# Reading substitutions in a minibinder against a Rhodococcus MarR-family protein

The surface this binder covers is made of helices, with small and hydrophobic side chains set among polar and charged ones. It belongs to a possible MarR-family transcriptional regulator from Rhodococcus, and the binder is a 90-residue miniprotein. Nothing here is measured experimentally: structures and binding effects are all computational predictions.

Target sequence: MERDIRLALAVRDLVLAVERYRGHAARGHLRIGVTETVALGHLYVNGPLTASELAAELTITSASATELVDRIEQAGYARRVPHPTDRRKRLISLSDHGRDEFSRIYGELGEMLGEVYHPMPPADQRLIDQFITEASAAINNRVRADAKPQTSRRALDDKTTA

Starting binder: MSPLYRPARSMARDLLRELRRALRSPRLSRADRAVLRSLAGKVQAHLDRLEGLGDAAPRSEIYMISLAVNSLKSKYVSARQRSGAERFEA

A model of the two together, with the target as the first chain:
Amino acid sequence: MERDIRLALAVRDLVLAVERYRGHAARGHLRIGVTETVALGHLYVNGPLTASELAAELTITSASATELVDRIEQAGYARRVPHPTDRRKRLISLSDHGRDEFSRIYGELGEMLGEVYHPMPPADQRLIDQFITEASAAINNRVRADAKPQTSRRALDDKTTA
Amino acid sequence: MSPLYRPARSMARDLLRELRRALRSPRLSRADRAVLRSLAGKVQAHLDRLEGLGDAAPRSEIYMISLAVNSLKSKYVSARQRSGAERFEA
């Protein structure tokens, strides 16, 4: 129990350090917040997404996703492009500028973390990699489960089948 | 040139191999099969970019590709946890 609390606080400290660095690295050229940076990351990892898919990735409303897309498009980091198979839909695509800025910030962060990580024995590196992957997956699955509408679990259970 | 290149390529190749193995499972649902095919396509794209750049790739680009592949691995682990590992066994 005490180790679990210490671990959670250590993770919090790491997250805060990363955000502090992101804010520092962005001060000269761009003013984007955490949410915008996370959105650019999803576009980098997944390729183009609809606003609805981006909203789902960020666990935000469609209205908030539209506002976010407007901001990152106005900043020149992304643009709306036609969907390849449904012209009524738009995909949000990372611009070259958005890719370059995201890569710069997180590439620099990766280099700093690498100075700590790469001297470690390979077995320790694998344990760190495994823990981060499994922990992230467990947290994301819990957020996904909590974000689901209660229609399939509670509302259906509340209905009288008849 | 870069000591980061081979580990990044290995990570991407290992994940792609595991995704392809899981896609051979007769127990995958239609939804899970679609998820795994999508993930495999994305991992392949990052691997192609890394190999296209070669061992002269900038360190920052190698780190970014490693980050993207690790994020895709997390999505695979999430899907496996939700559906049960036995459904993903070939």

The binder's helix 2 lies near target Y44, V45 and N46, while helix 3 runs from target G110 and E111, past V45, to T133 through R144. Each step modifies the baseline, meaning the best design so far. Substitutions always refer to the binder.

## Step 1: S74->I

With S74->I in place, the binder is predicted to outperform the baseline by a wide margin. This helix 3 serine only grazes target T133, S136, A137 and N140. Isoleucine settles against T133, S136 and A137, and binder Q81 picks up contacts with target E134 and A138. The likely benefit is a branched hydrocarbon covering a patch that serine leaves underfilled. I74 joins the baseline.

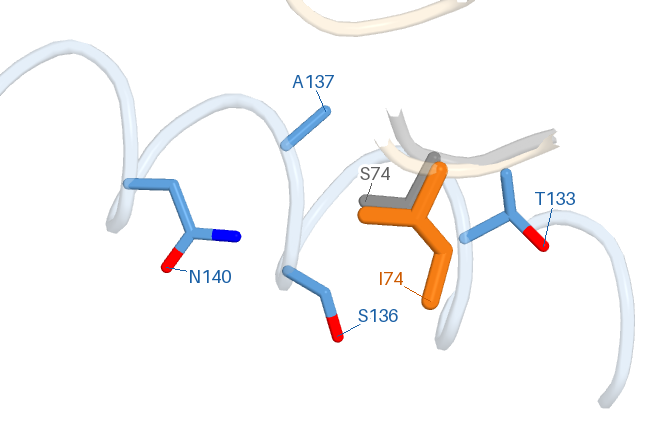
S74->I beside target T133, S136, A137 and N140, with the old side chain gray, the new one orange and target residues blue. These views use one predicted model apiece and draw its polar contacts as dashes; the description keeps to bonds found in a majority of the models.

## Step 2: L72->D and S78->T

When L72->D and S78->T are applied, predicted binding weakens sharply. On helix 3, aspartate gives up leucine's contact with target V45, and threonine loses serine's side-chain hydrogen bond to target N141. Helix 2 also loses hydrogen bonds to target V45 and N46. A carboxylate is a poor partner for valine, so I suspect D72, though the pair cannot be separated.

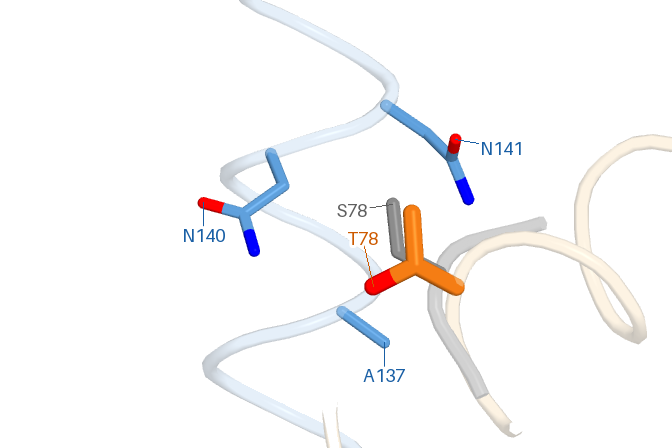
S78->T with target A137, N140 and N141.

## Step 3: Y63->L and V77->Q

Swapping in Y63->L and V77->Q should leave a weaker binder. Y63, early in helix 3, lies over target G107 and G110 and hydrogen-bonds to the G110 backbone. Leucine keeps none of that. Further along, Q77 retains target T133 and A137 but loses valine's contact with E134. Either loss could matter.

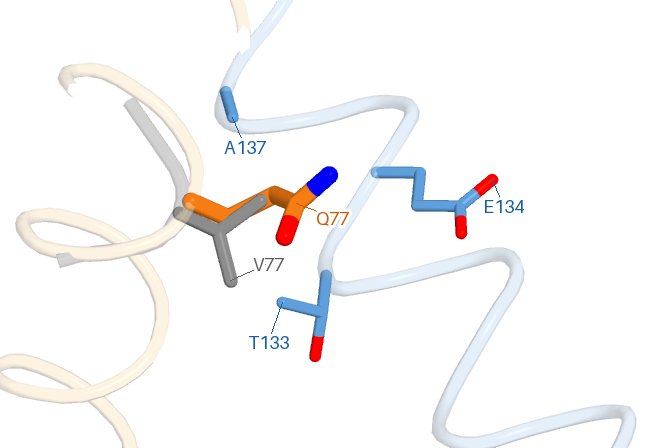
V77->Q with target T133, E134 and A137.

## Step 4: Y63->G and I74->S

Introduced together, Y63->G and I74->S impair predicted binding. Glycine has no side chain to cover target G107 and G110, and serine again only brushes the T133 patch. Undoing step 1 could explain the decline without any contribution from position 63.

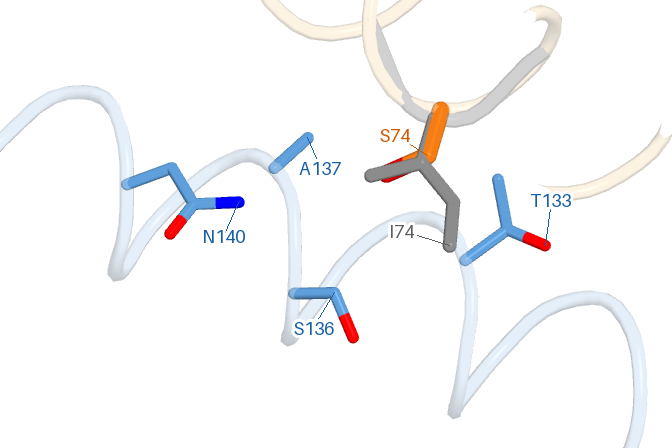
I74->S with target T133, S136, A137 and N140.

## Step 5: Y63->K and K75->W

With Y63->K and K75->W, the binder is predicted to fall far below the baseline. The substitutions remove the ring over target G110 and the helix 3 lysine that forms a salt bridge with target E57. The variant has no reliable modelled placement, so its contacts cannot explain the result.

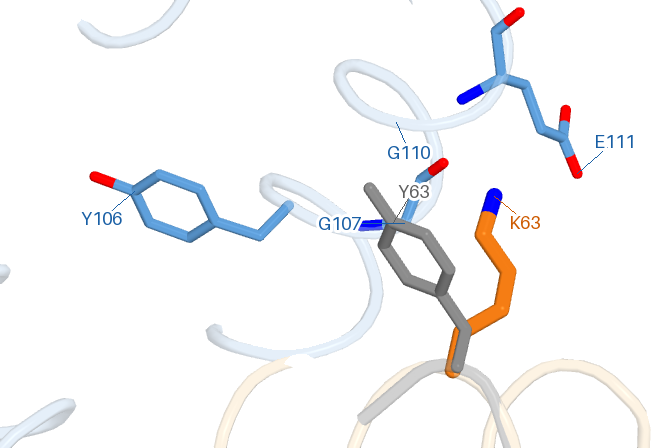
Y63->K, overlaid on the earlier design's pose, with target Y106, G107, G110 and E111.

## Step 6: N70->V and S78->R

When N70->V and S78->R are applied, binding is expected to weaken. On helix 3, V70 loses asparagine's faint touch on target T133. R78 reaches target N140 and R144, but brings positive charge close to that arginine, and binder Q81 and R82 lose their hydrogen bonds to target N141. Repulsion and crowding may outweigh the added reach.

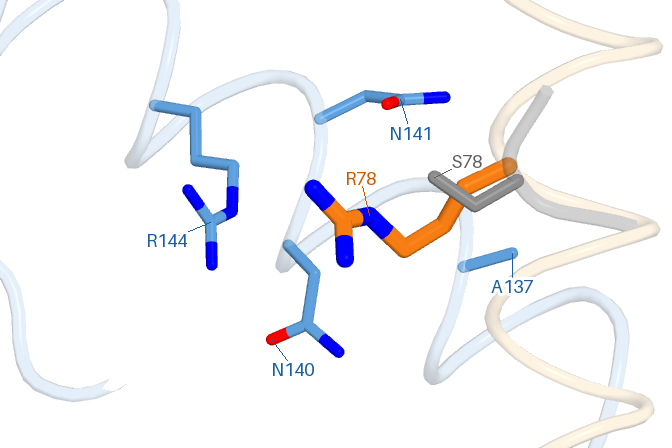
S78->R with target A137, N140, N141 and R144.

## Step 7: K75->R

Swapping in K75->R should leave an about equally good binder. Arginine preserves the salt bridge to target E57 and adds a hydrogen bond to target N46. That extra bond brings no evident gain, and the baseline keeps lysine.

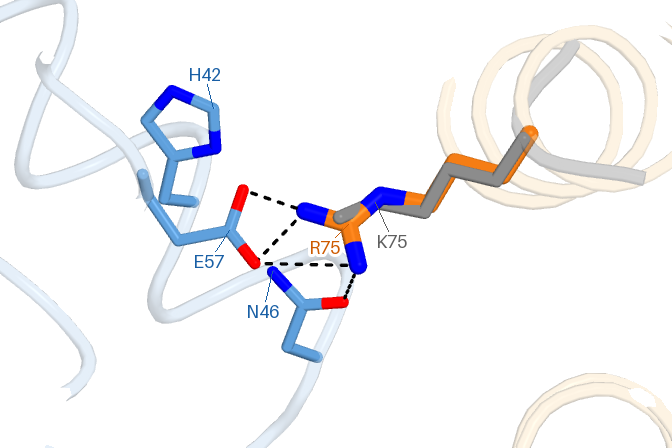
K75->R with target H42, N46 and E57.

## Step 8: K75->S

In this binder, K75->S has essentially no effect on predicted binding. Serine is too short to reach target E57, so the salt bridge disappears. The bridge therefore looks dispensable, perhaps because water competes well for both charges. K75 stays.

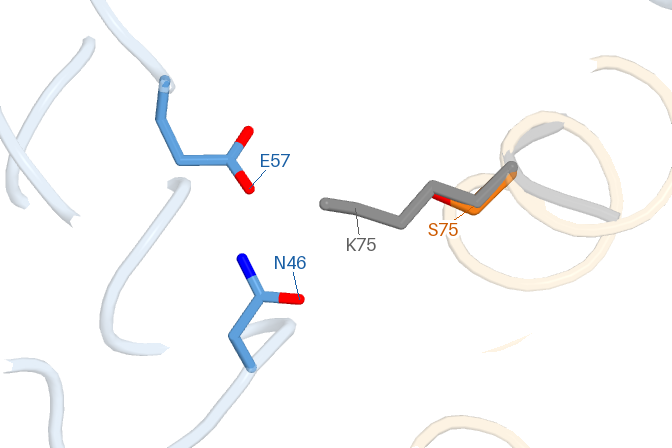
K75->S with target N46 and E57.

## Step 9: Y63->S and I74->S

With Y63->S and I74->S in place, the binder is predicted to underperform the baseline. S63 still touches target G110, but without tyrosine's hydrogen bond, and S74 loosens the hold on target T133, S136 and A137. Binder S60 and M64 gain contact with target G107, apparently too little to compensate.

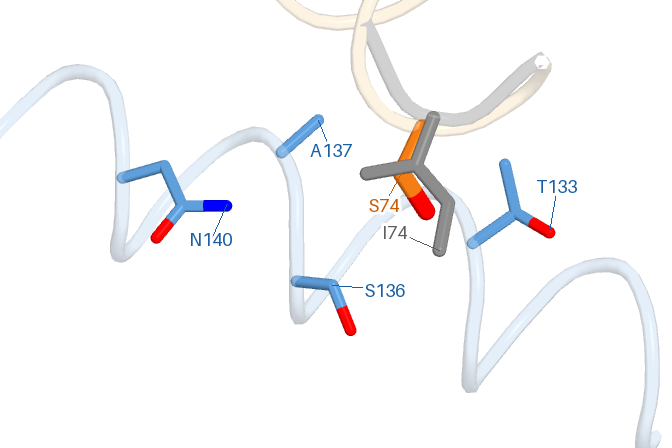
I74->S with target T133, S136, A137 and N140.

## Step 10: A12->Y and I74->S

When A12->Y and I74->S are applied, predicted binding drops steeply. Position 12, in helix 1, makes no lasting target contact as either residue, while S74 keeps only a glancing touch on target A137. Losing isoleucine probably accounts for much of this, and the contacts don't show whether tyrosine contributes.

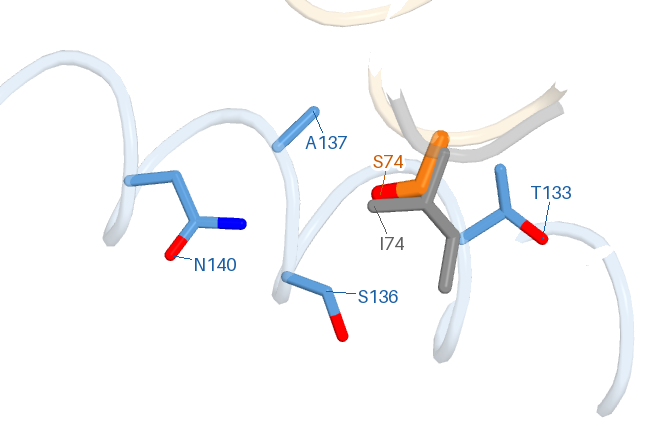
I74->S with target T133, S136, A137 and N140.

## Step 11: L67->K and Q81->W

Swapping in L67->K and Q81->W should leave a much weaker binder. In the baseline's helix 3, L67 lightly touches target Y106, and Q81 hydrogen-bonds to target E134, A138 and N141. The new charge or the bulky ring could be disruptive, but the modelled complex is too uncertain to say which.

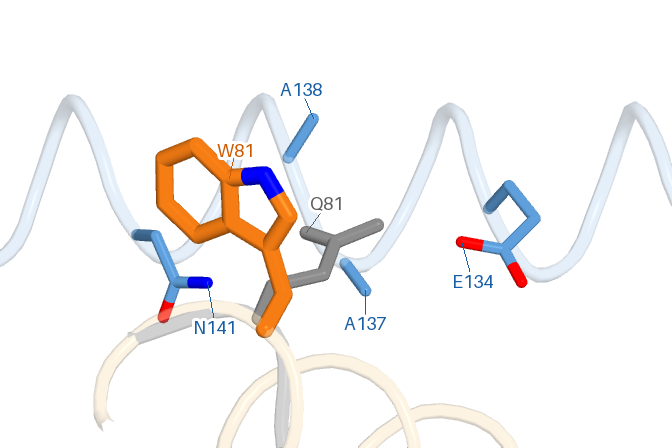
Q81->W, overlaid on the earlier design's pose, with target E134, A137, A138 and N141.

## Step 12: S78->A and Q81->M

Introduced together, S78->A and Q81->M improve predicted binding. A78 still rests against target A137 and keeps its backbone hydrogen bond to target N141. M81 trades glutamine's hydrogen bonds for nonpolar contact along target E134, A137 and A138.

Polar groups must shed water to bind, so this alanine-rich patch plausibly does better with hydrocarbon and sulfur. Alanine also favors a helix. Neither substitution is tested alone, and both enter the baseline.

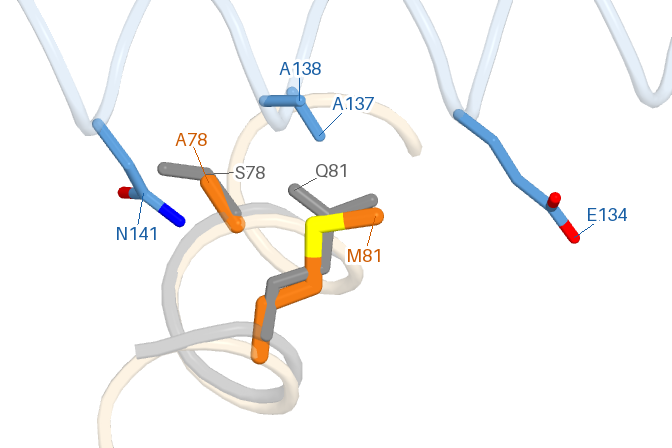
Q81->M and S78->A with target E134, A137, A138 and N141.

## Step 13: L72->M and K73->L

With L72->M and K73->L, the binder is predicted to trail the baseline. Methionine only skims target V45 and N46, whereas leucine sits firmly against V45. Next door on helix 3, L73 touches target T133 just as lysine does. As in step 2, the looser contact with V45 is a reasonable suspect.

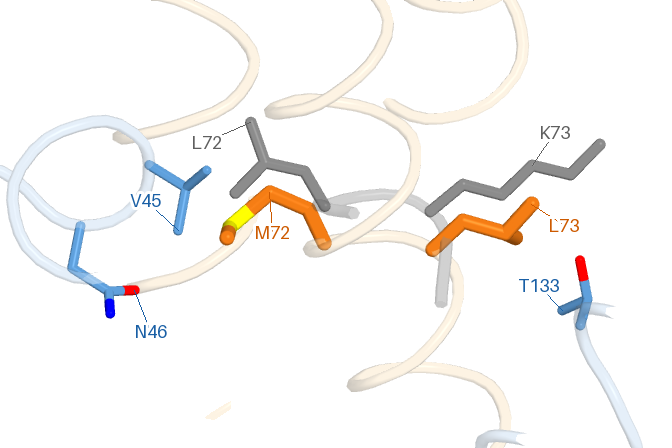
L72->M and K73->L with target V45, N46 and T133.

## Step 14: M64->V and S71->A

When M64->V and S71->A are applied, binding should strengthen. On helix 3, valine keeps methionine's contacts with target Y44, S103 and Y106 but gives up F102 and G107. A71 meets target V45 as serine does, without a hydroxyl to bury. Binder R59 regains a salt bridge to target E111, and binder E61 hydrogen-bonds to target S103, despite nearing the like-charged D100.

The compact side chains may let the helix seat better, though the credit belongs to the pair. Both are carried forward.

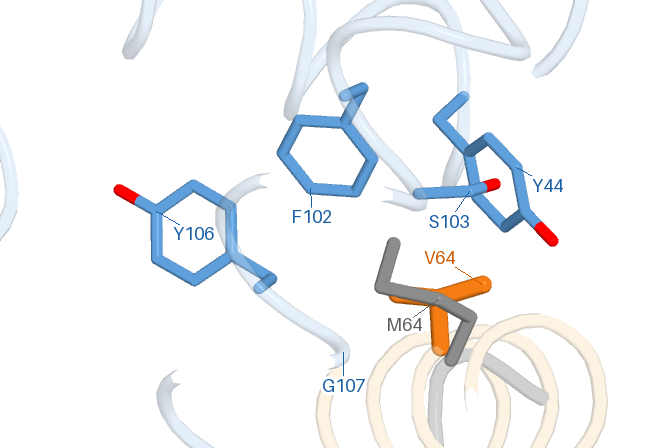
M64->V with target Y44, F102, S103, Y106 and G107.

## Step 15: K73->Y

Swapping in K73->Y should leave a weaker binder. Tyrosine lies against target T133, which lysine now only grazes, and binder E61 gains a hydrogen bond to target Y44. These added contacts don't explain the decline.

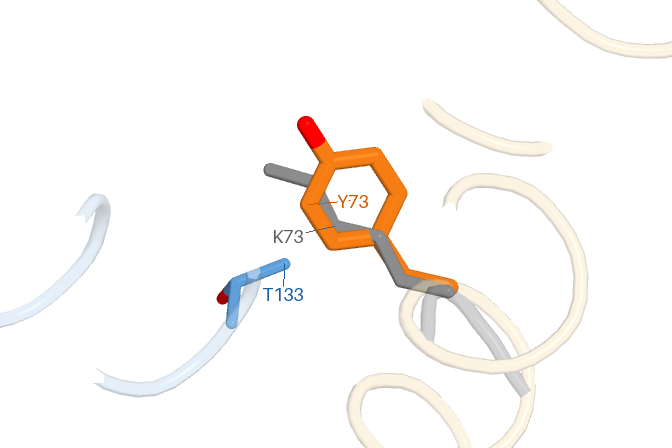
K73->Y with target T133.

## Step 16: A71->R

In this binder, A71->R severely impairs predicted binding. Arginine forms a salt bridge with target E57 but abandons alanine's contact with target V45. On helix 2, binder H46 loses its hold on target Y44, and binder K42 no longer lies against target N46. The long side chain probably pries open a closely fitted region.

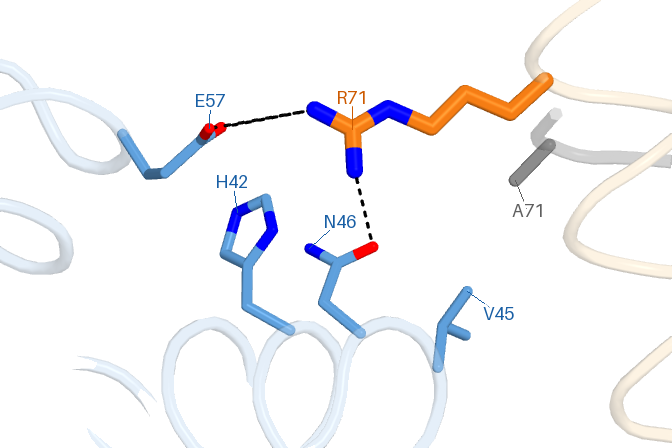
A71->R with target H42, V45, N46 and E57.

## Step 17: K73->I and K75->Y

With K73->I and K75->Y, the binder is predicted to do far worse than the baseline. The replaced lysines sit near target T133 and E57, respectively, and the variant has no dependable placement. Since step 8 shows the salt bridge is expendable, aromatic bulk at 75 is a possible cause, here and in step 5. Neither step isolates it.

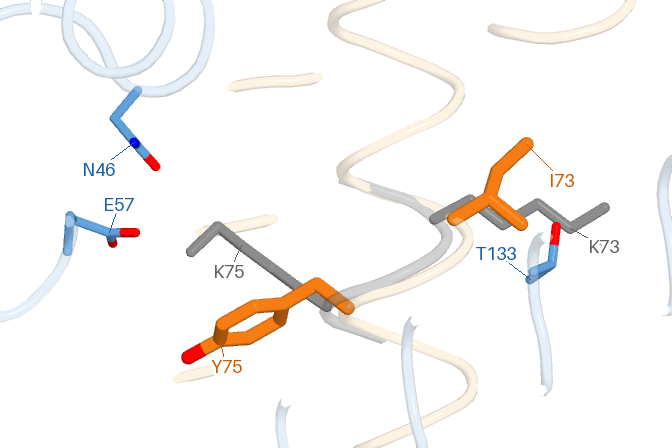
K75->Y and K73->I, overlaid on the earlier design's pose, with target N46, E57 and T133.

## Step 18: I74->F and R82->I

When I74->F and R82->I are applied, predicted binding weakens greatly. Phenylalanine keeps target T133 but loses S136 and A137. Late in helix 3, I82 forfeits arginine's hydrogen bond to target N141 and its contact with R144. Binder V77 and A78 also leave target A137. The ring may fit poorly, or R82 may be a needed anchor, or both.

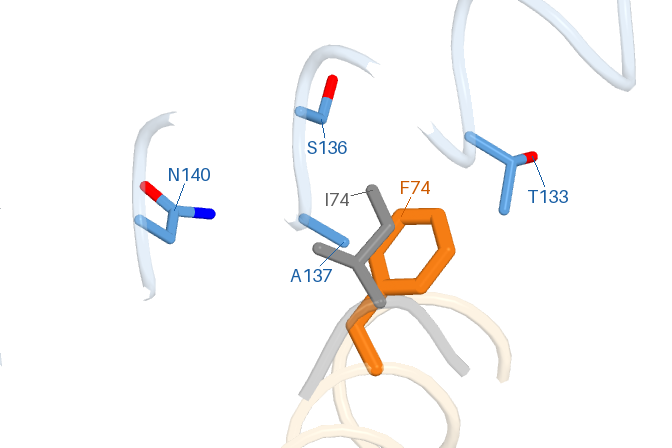
I74->F with target T133, S136, A137 and N140.

## What this target wants from a binder

The best design comes from step 14 and carries M64->V, S71->A, S74->I, S78->A and Q81->M. Its interface is confidently modelled, and it is predicted to bind far better than the starting design.

Final binder: MSPLYRPARSMARDLLRELRRALRSPRLSRADRAVLRSLAGKVQAHLDRLEGLGDAAPRSEIYVISLAVNALKIKYVAARMRSGAERFEA

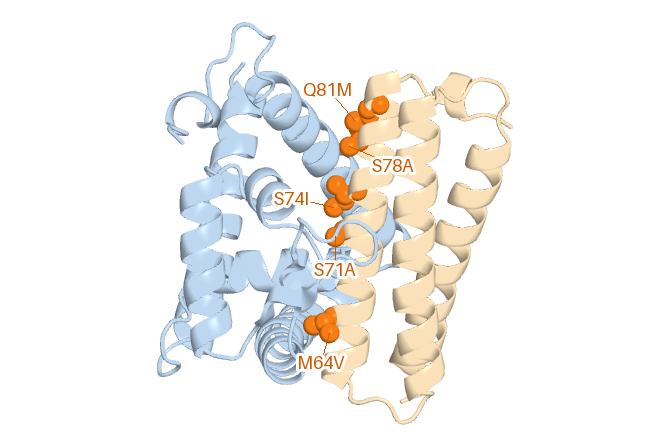
The whole final complex, with the target pale blue, the binder pale orange and side chains that differ from the start as orange spheres.

The predictions favor a helix 3 face of small to medium nonpolar side chains over two patches. Against target T133 through A138, the clearest preference is isoleucine at binder position 74, supported by V77, A78 and M81. Against target Y44, V45 and Y106, they favor compact V64 and A71, with L67, A68 and L72 alongside. Most of these preferences rest on paired substitutions, and A68 is never varied.

Around those patches, the best design keeps binder Y63 over target G110, R82 at target N141, and K42 and H46 against target Y44 through N46. Binder position 75 tolerates lysine, arginine or serine.

The predictions argue against serine at 74, arginine at 71 and tyrosine at 73. More tentatively, they disfavor aspartate or methionine at 72, arginine at 78, and aromatic rings at 74, 75 or 81. On this surface, a close nonpolar fit appears to be worth more than an extra hydrogen bond or salt bridge.